Interviewer: The target is a DUF2171 domain-containing protein from Kocuria, and the binder is a nanobody covering a face built mostly of strands, with a loop at its edge. What does that surface offer a binder? Both chains are numbered sequentially from their first residue.
Target: MSGYTPGERREHHRTLHTAREVTADHTGHLVSVATTDRTSRGFLQAVATDGDFVRLDLQVRDGRVLPVWVQQDTAVLVHRTRQQDNRKDRT
Starting nanobody: QVQLQESGGGLVQAGGSLRLSCAASGSVSSNRLTTWYRQAPGKQREWVATMLSSGGAEYASSVEGRFTLSRDNAKNTVYLQMNSLKPEDTAVYYCNLLQRRGSYWGQGTQVTVSS

Structure prediction before any mutation:
Amino acid sequence: MSGYTPGERREHHRTLHTAREVTADHTGHLVSVATTDRTSRGFLQAVATDGDFVRLDLQVRDGRVLPVWVQQDTAVLVHRTRQQDNRKDRT
Amino acid sequence: QVQLQESGGGLVQAGGSLRLSCAASGSVSSNRLTTWYRQAPGKQREWVATMLSSGGAEYASSVEGRFTLSRDNAKNTVYLQMNSLKPEDTAVYYCNLLQRRGSYWGQGTQVTVSS
Repeated sequence: MSGYTPGERREHHRTLHTAREVTADHTGHLVSVATTDRTSRGFLQAVATDGDFVRLDLQVRDGRVLPVWVQQDTAVLVHRTRQQDNRKDRT
Repeated sequence: QVQLQESGGGLVQAGGSLRLSCAASGSVSSNRLTTWYRQAPGKQREWVATMLSSGGAEYASSVEGRFTLSRDNAKNTVYLQMNSLKPEDTAVYYCNLLQRRGSYWGQGTQVTVSS
């Protein structure tokens, strides 16, 4: 499982987007976004917009979905890493 | 340049209510989001609620039905009405204002809910 290698060298391919360029096609991917006070990282569950702002709904390590609002020009890294729960066929 | 002043925190018994205010001054845009976060000692910061630029509101599931956002555009102030308070709501509450030109934080206001 190439996307699941704990402790590996982190040879993840990633693409840089602005938040406005993040779409439903990126759902399930690990994303990273820097805000003014932190970097937020999680598996993208949904994206929404409000004016010049984008909400990224990120599933974080404890399983919660955390909405992160950013300006539409904010840099977002979309990683090749995908959420592994898609393989388990369980709810 | 935007300055935020939070107020309304305090000590209250479980089941009680408080109203927090986040007043903004300076170069405040009509196109802005105001978000309340809270942080208890030793815990990570938790999202509480966001007032959208449209005037709509979104809430964390832990507070939905108990907390209500409202906005007074003439005063550039967002209010968080907190009802049915529980000891687990004890935290420092921070407001954040997000607009095109920047993100700004208040100093925080302490909310303590005794059982």

Designer: It offers greasy and charged features side by side. F53 and W69 are aromatic, L66, P67, V68 and V70 add more nonpolar surface, and D37, D50, D52, R38, R55 and R64 bring charges of both signs. The structures are computed, and so are the effects on binding, which may turn out to be wrong. For the starting design, the modelled pose is too uncertain to assign contacts.

Interviewer: The first mutation is E58K, in CDR2 of the binder. What does reversing that charge do?

Designer: The design is predicted to be level with the baseline, which stays as it is. The old contacts of E58 are unknown, because the starting pose is uncertain. In the new model K58 only grazes the target's R55. Two positive side chains have little to offer each other, but the contacts don't explain why the prediction stays flat.

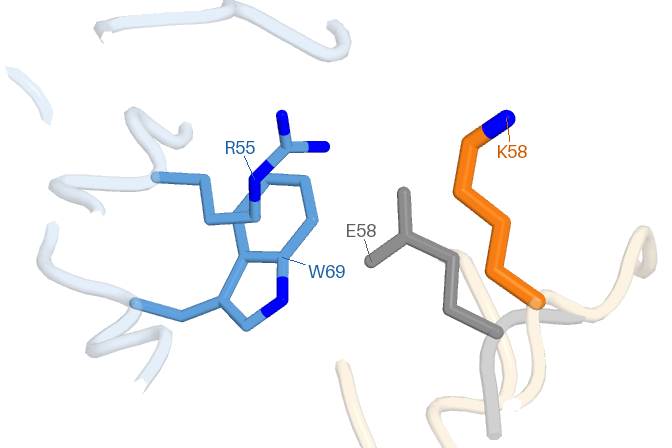
E58K in close-up, with the old side chain gray, the new one orange, and the target's R55 and W69 blue. Only one of the repeated predictions is pictured each time, with dashes for its possible hydrogen bonds; the discussion ignores those that don't recur across predictions.

Interviewer: Next is Q99I, in CDR3. How does a greasy side chain do in place of a polar one?

Designer: No real change is predicted, and the baseline is kept. Neither Q99 nor I99 has a trustworthy pose, so there are no contacts from which to draw a reason.

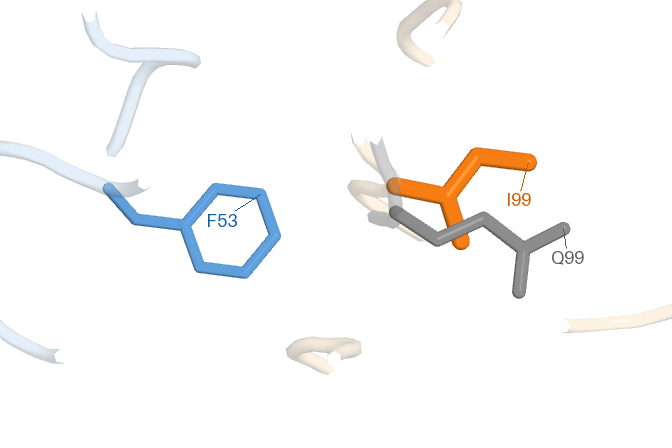
Q99I in close-up, with the target's F53.

Interviewer: One position earlier in CDR3, the mutation is L98A. What follows from trimming that side chain?

Designer: A predicted loss, so L98 stays. The pose is unclear before and after. Alanine keeps the nonpolar character but gives up most of the size, which may leave too little surface to bury.

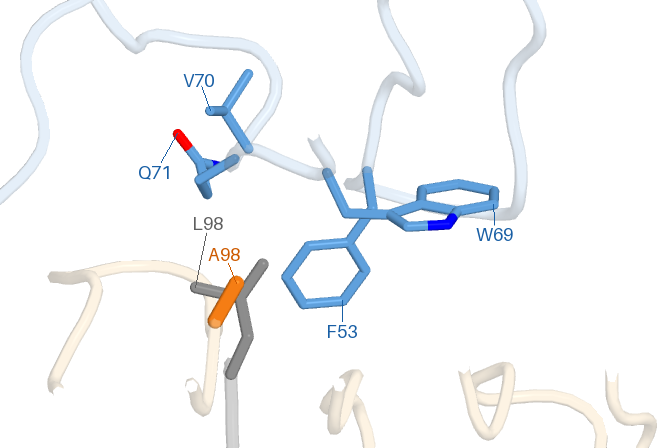
L98A in close-up, with the target's F53, W69, V70 and Q71.

Interviewer: The same residue changes again, this time as L98M. How does that compare?

Designer: It brings a large predicted gain and becomes the new baseline. The model now settles on a confident pose, in which M98 lies against the target's F53, W69, V70 and Q71. Methionine is long, flexible and nonpolar, which plausibly suits a patch with two aromatic residues.

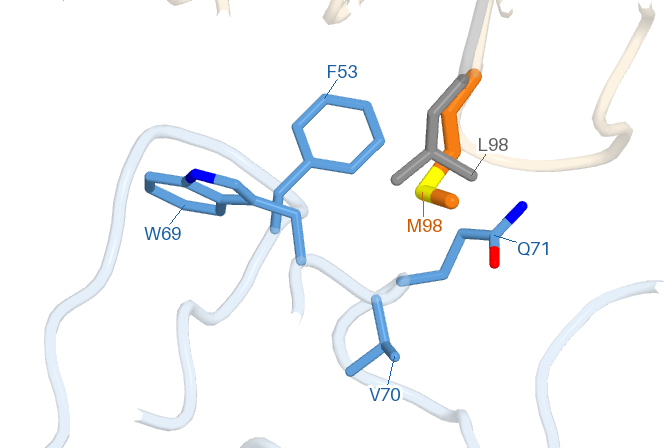
L98M in close-up, with the target's F53, W69, V70 and Q71.

Interviewer: Still in CDR3, the mutation is R100W. What happens when the charge gives way to an aromatic ring?

Designer: A large predicted loss, and the baseline keeps R100. There, the arginine sits against the target's D52; with W100 the confident pose disappears. The likely reason is charge: arginine is positive and suits an aspartate, while tryptophan is neutral.

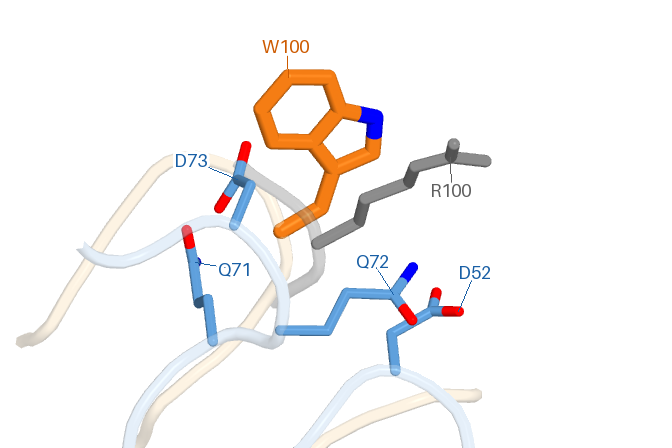
R100W in close-up, with the target's D52, Q71, Q72 and D73.

Interviewer: Then G102S, also in CDR3. Does a small side chain matter there?

Designer: Hardly, by the prediction: the two designs are level and the baseline is unchanged. Residue 102 uses its backbone to hydrogen-bond the target's Q71, and it does so as glycine or serine. That shared contact probably explains the tie.

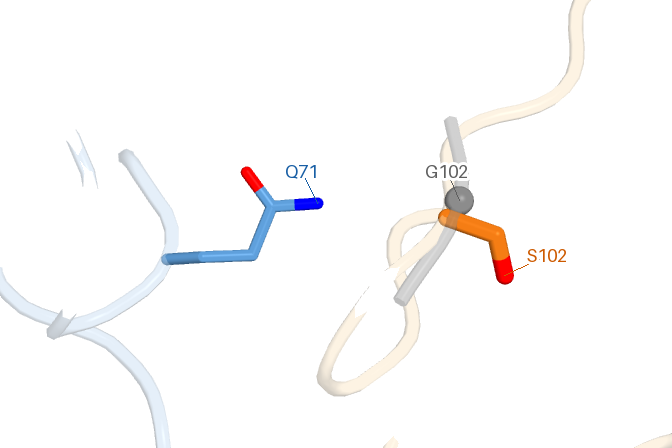
G102S in close-up, with the target's Q71.

Interviewer: In CDR1, L33G removes a side chain altogether. What is the effect?

Designer: The predicted loss is large, and L33 remains. L33 packs against the target's F53 and W69, whereas G33 only just reaches F53. The whole pose shifts too: R45 loses its salt bridge with D37 and S53 its hydrogen bonds to D50, while Y37, Q44 and R45 pick up contacts with L66, R64 and S40. Glycine has no greasy side chain to cover the aromatics, which may be what unsettles the pose.

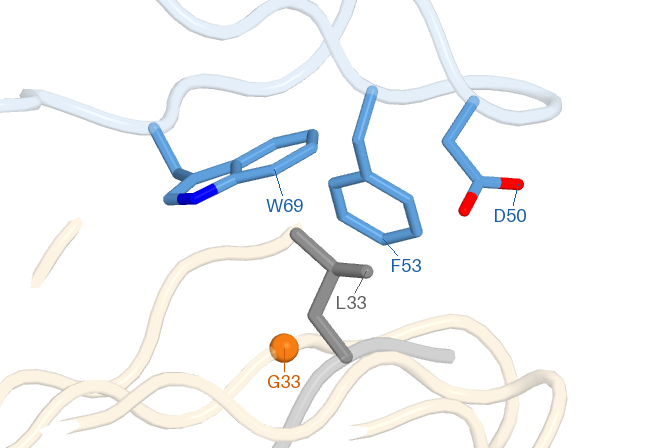
L33G in close-up, with the target's D50, F53 and W69.

Interviewer: Its neighbor in CDR1 changes by R32V. Is that arginine's charge useful?

Designer: The prediction shows no meaningful difference, so the baseline stands. Both R32 and V32 make only marginal contact with the target's F53, although the binder's S53 now packs on that phenylalanine. A side chain this lightly engaged probably has little influence.

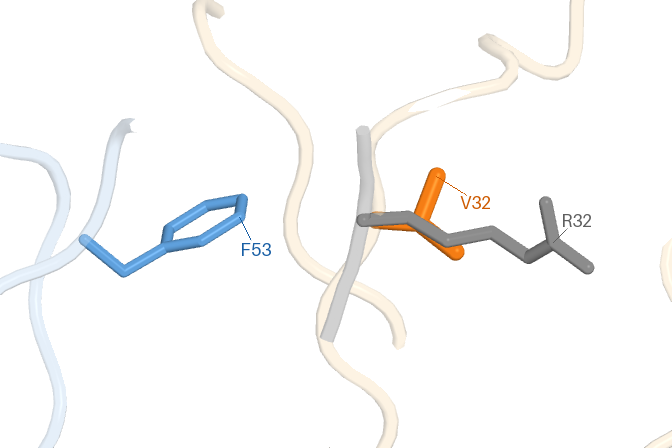
R32V in close-up, with the target's F53.

Interviewer: T50M swaps a small polar residue in CDR2 for a long greasy one. How does it fare?

Designer: Badly: a large predicted loss, and T50 is retained. T50 packs on the target's W69, and with M50 no confident pose survives. Methionine is bulkier and lacks the hydroxyl, so it may fit poorly at this spot.

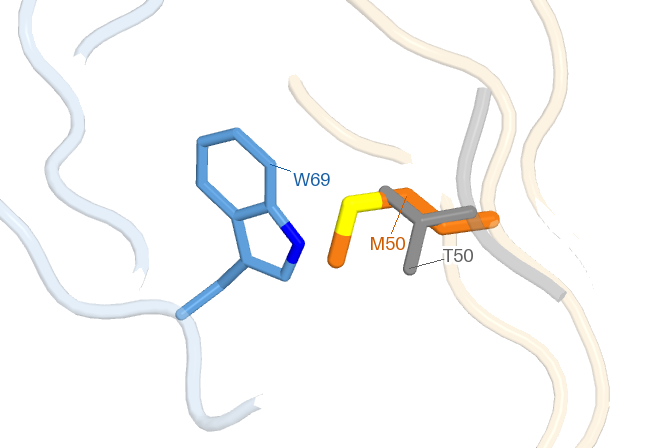
T50M in close-up, with the target's W69.

Interviewer: Now three mutations arrive together: N31H and L33Y in CDR1, and G102S in CDR3. What does the combination do?

Designer: It takes a large predicted loss, and the baseline holds. N31 hydrogen-bonds and packs on the target's D52, L33 covers F53 and W69, and G102 has its backbone bond to Q71; none of these can be placed with confidence in the new design. G102S alone is neutral, so suspicion falls on N31H, L33Y or the pair. Tyrosine is bulkier and more polar than leucine, a possible problem, but this design can't separate the two.

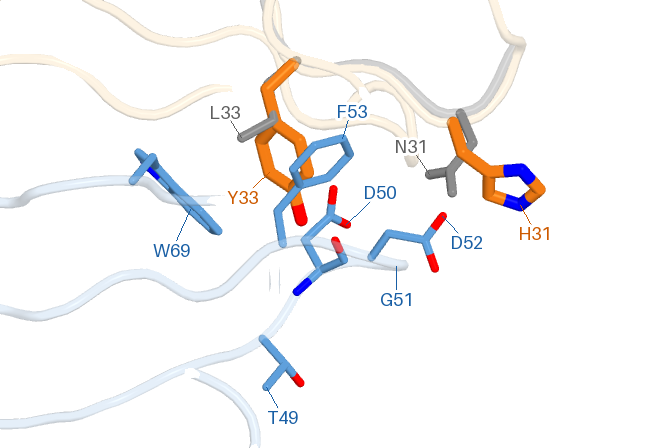
N31H and L33Y laid onto the earlier design's pose, with the target's T49, D50, G51, D52, F53 and W69.

Interviewer: Another trio: N31Y in CDR1, S53T in CDR2 and G102S in CDR3. How does this one compare?

Designer: It shows a predicted gain and becomes the baseline, carrying all three mutations. Y31 still bonds to D52, now through that residue's backbone, and packs on both D52 and F53. T53 keeps the hydrogen bonds S53 makes to D50 and adds packing on D50 and F53. S102 keeps the backbone bond to Q71. Elsewhere T50 gains a hydrogen bond to W69, while R100 no longer packs on D52. Since G102S alone is neutral, the gain probably comes from the added nonpolar contact of Y31, T53 or both.

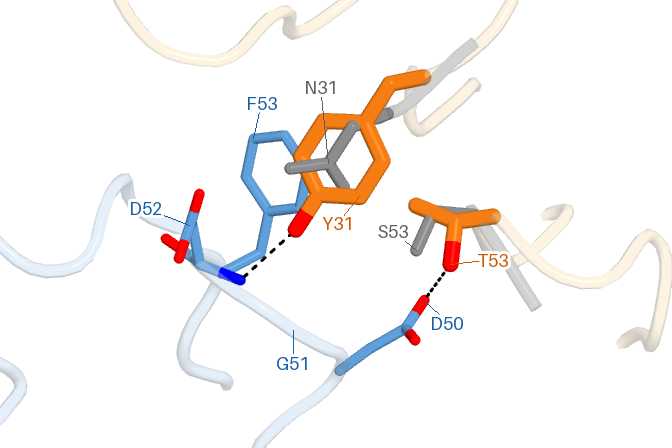
N31Y and S53T in close-up, with the target's D50, G51, D52 and F53.

Interviewer: T35N, at the end of CDR1, comes alone. What does it change?

Designer: It gives a further predicted gain, and N35 joins the baseline. T35 only skims the target's W69, while N35 packs on it. Asparagine's slightly larger, flat polar group may simply cover more of the tryptophan.

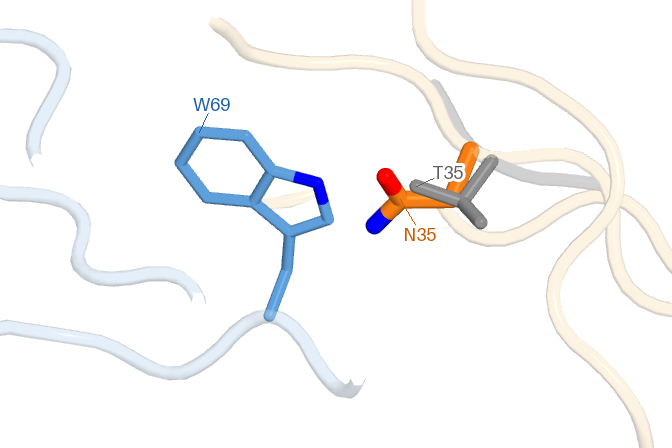
T35N in close-up, with the target's W69.

Interviewer: L33M in CDR1, T50S in CDR2 and S102E in CDR3 come as a set. What is the verdict?

Designer: A predicted tie, so the baseline does not move. M33 packs on D50, F53 and W69 just as L33 does. S50 keeps the hydrogen bond to W69 but loses the packing, and E102 keeps the backbone bond to Q71. The replacements resemble the originals where it seems to count, though small opposing effects could be hidden in the sum.

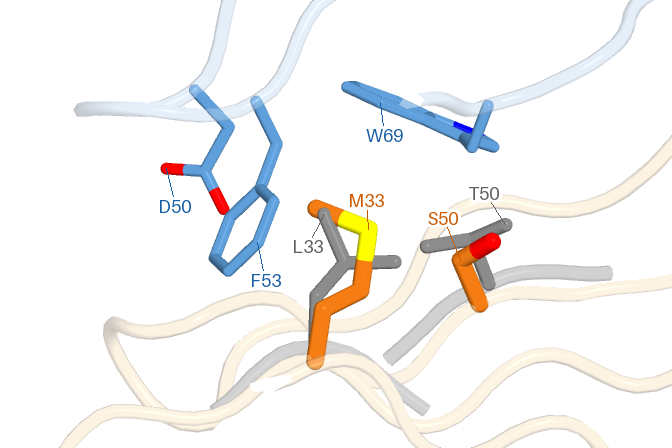
L33M and T50S in close-up, with the target's D50, F53 and W69.

Interviewer: The next set is L52Q and E58R in CDR2, with S102M in CDR3. What do they do together?

Designer: They produce a large predicted loss, and all three are dropped. In the baseline L52 packs on D50 and W69, E58 forms a salt bridge with R55, and S102 bonds to Q71 through its backbone. No confident pose remains to show any of these. E58R puts a positive charge where a negative one pairs with an arginine, a plausible fault, but the blame can't be divided among the three.

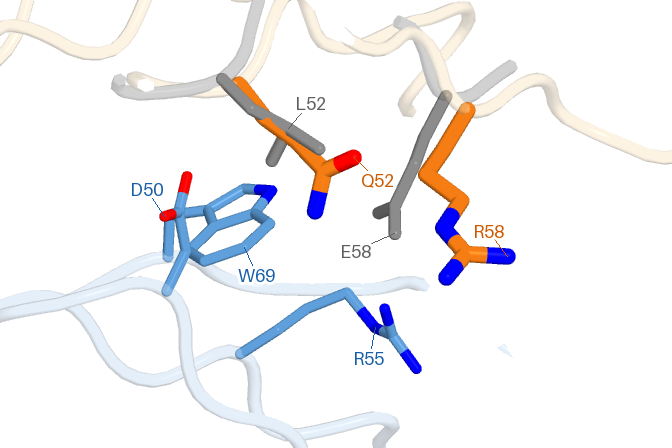
L52Q and E58R in close-up, with the target's D50, R55 and W69.

Interviewer: S102T tests that CDR3 position by itself. Does the extra methyl group matter?

Designer: No shift of note is predicted, and S102 stays. T102 makes the same backbone hydrogen bond to the target's Q71, and the neighboring S103 adds another. As with glycine and serine, the side chain seems to matter less than the backbone.

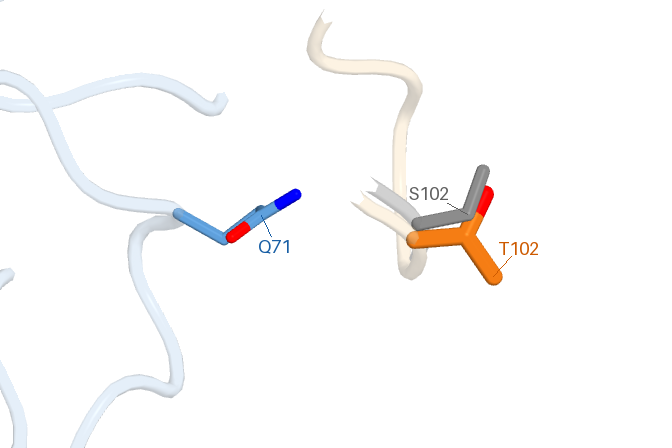
S102T in close-up, with the target's Q71.

Interviewer: Here S102T returns, joined by L33I in CDR1 and E58Y in CDR2. What is the result?

Designer: A large predicted loss; the baseline is untouched. The packing of L33 on D50, F53 and W69, the salt bridge from E58 to R55 and the backbone bond to Q71 all lack a confident counterpart. S102T is neutral alone, which points to L33I, E58Y or both. Tyrosine cannot replace glutamate's negative charge beside R55, but the contribution of L33I stays unknown.

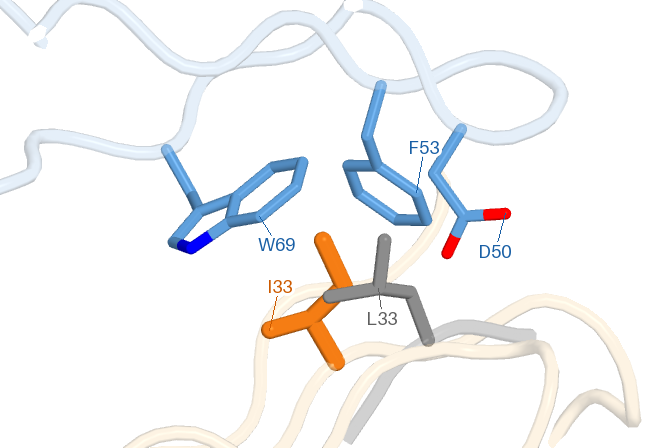
L33I in close-up, with the target's D50, F53 and W69.

Interviewer: T50I goes back to the CDR2 threonine. Can a branched, greasy residue stand in for it?

Designer: Not according to the prediction, which is a large loss, so T50 remains. T50 hydrogen-bonds and packs on the target's W69, and I50 leaves no confident pose. Isoleucine, like methionine, is larger and has no hydroxyl to hydrogen-bond, the probable weakness of both.

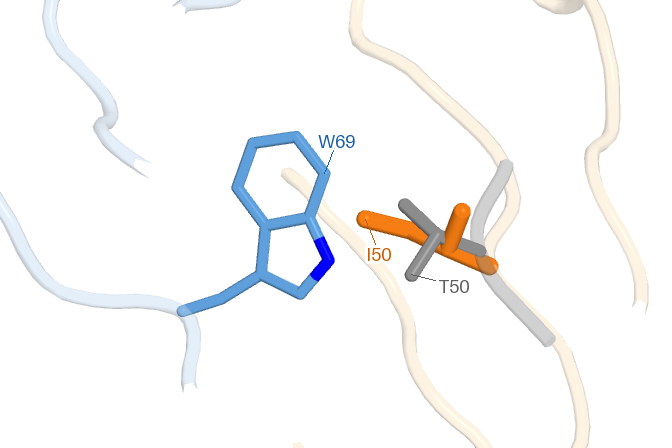
T50I in close-up, with the target's W69.

Interviewer: Another set: L52Y in CDR2, with M98I and S102M in CDR3. How does it do?

Designer: The predicted loss is large, and the baseline stays. L52 packs on D50 and W69, M98 covers F53, W69, V70 and Q71, and S102 contributes its backbone bond to Q71; the new design has no confident pose in which to find them. Isoleucine is shorter and stiffer than methionine, so it may cover that patch less well, but no single mutation can be held responsible.

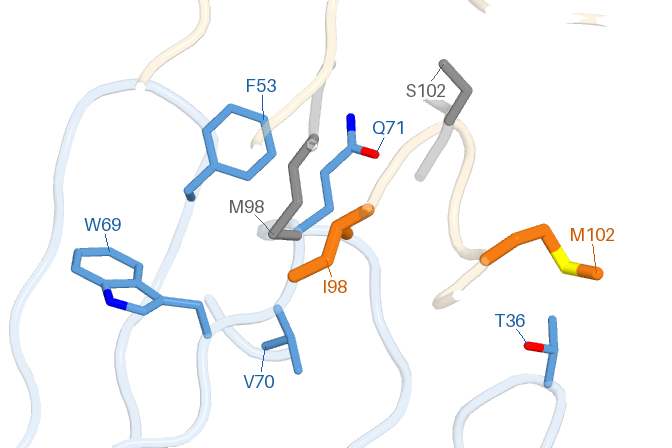
M98I and S102M in close-up, with the target's T36, F53, W69, V70 and Q71.

Interviewer: Where does that leave the nanobody?

Designer: The best design is the baseline carrying N31Y, T35N, S53T, L98M and G102S, with a large predicted gain over the start and a confident modelled pose.
Final nanobody: QVQLQESGGGLVQAGGSLRLSCAASGSVSSYRLTNWYRQAPGKQREWVATMLTSGGAEYASSVEGRFTLSRDNAKNTVYLQMNSLKPEDTAVYYCNLMQRRSSYWGQGTQVTVSS

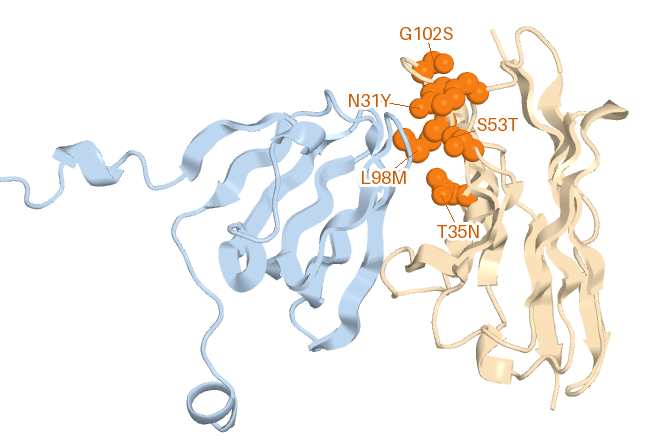
The whole final complex, with the target pale blue, the binder pale orange, and the side chains that differ from the start as orange spheres.

Interviewer: So what does this target want from a binder?

Designer: The predictions favor nonpolar cover over F53 and W69, framed by matched charges. Position 98 wants a long, flexible greasy side chain: methionine beats leucine, and alanine falls short. Position 33 favors leucine, with methionine apparently tolerated and glycine poor. L52 also packs on W69, but its replacements fail only in mixed company, so its need is less certain.

Position 50 wants something small with a hydroxyl: threonine works, serine seems acceptable, and methionine and isoleucine each fail alone. Asparagine is favored over threonine at 35, and tyrosine at 31 with threonine at 53 looks helpful as a pair.

For charge, keep R100 near D52, where the final model shows a salt bridge, and R45 near D37. E58 pairs with R55, yet its importance is unsettled: lysine is neutral in the uncertain starting design, while arginine and tyrosine appear only in failing combinations. At 102 the backbone bond to Q71 matters most, and glycine, serine or threonine will do. What to avoid is bulky grease at 50, a lost side chain at 33, and a lost positive charge at 100.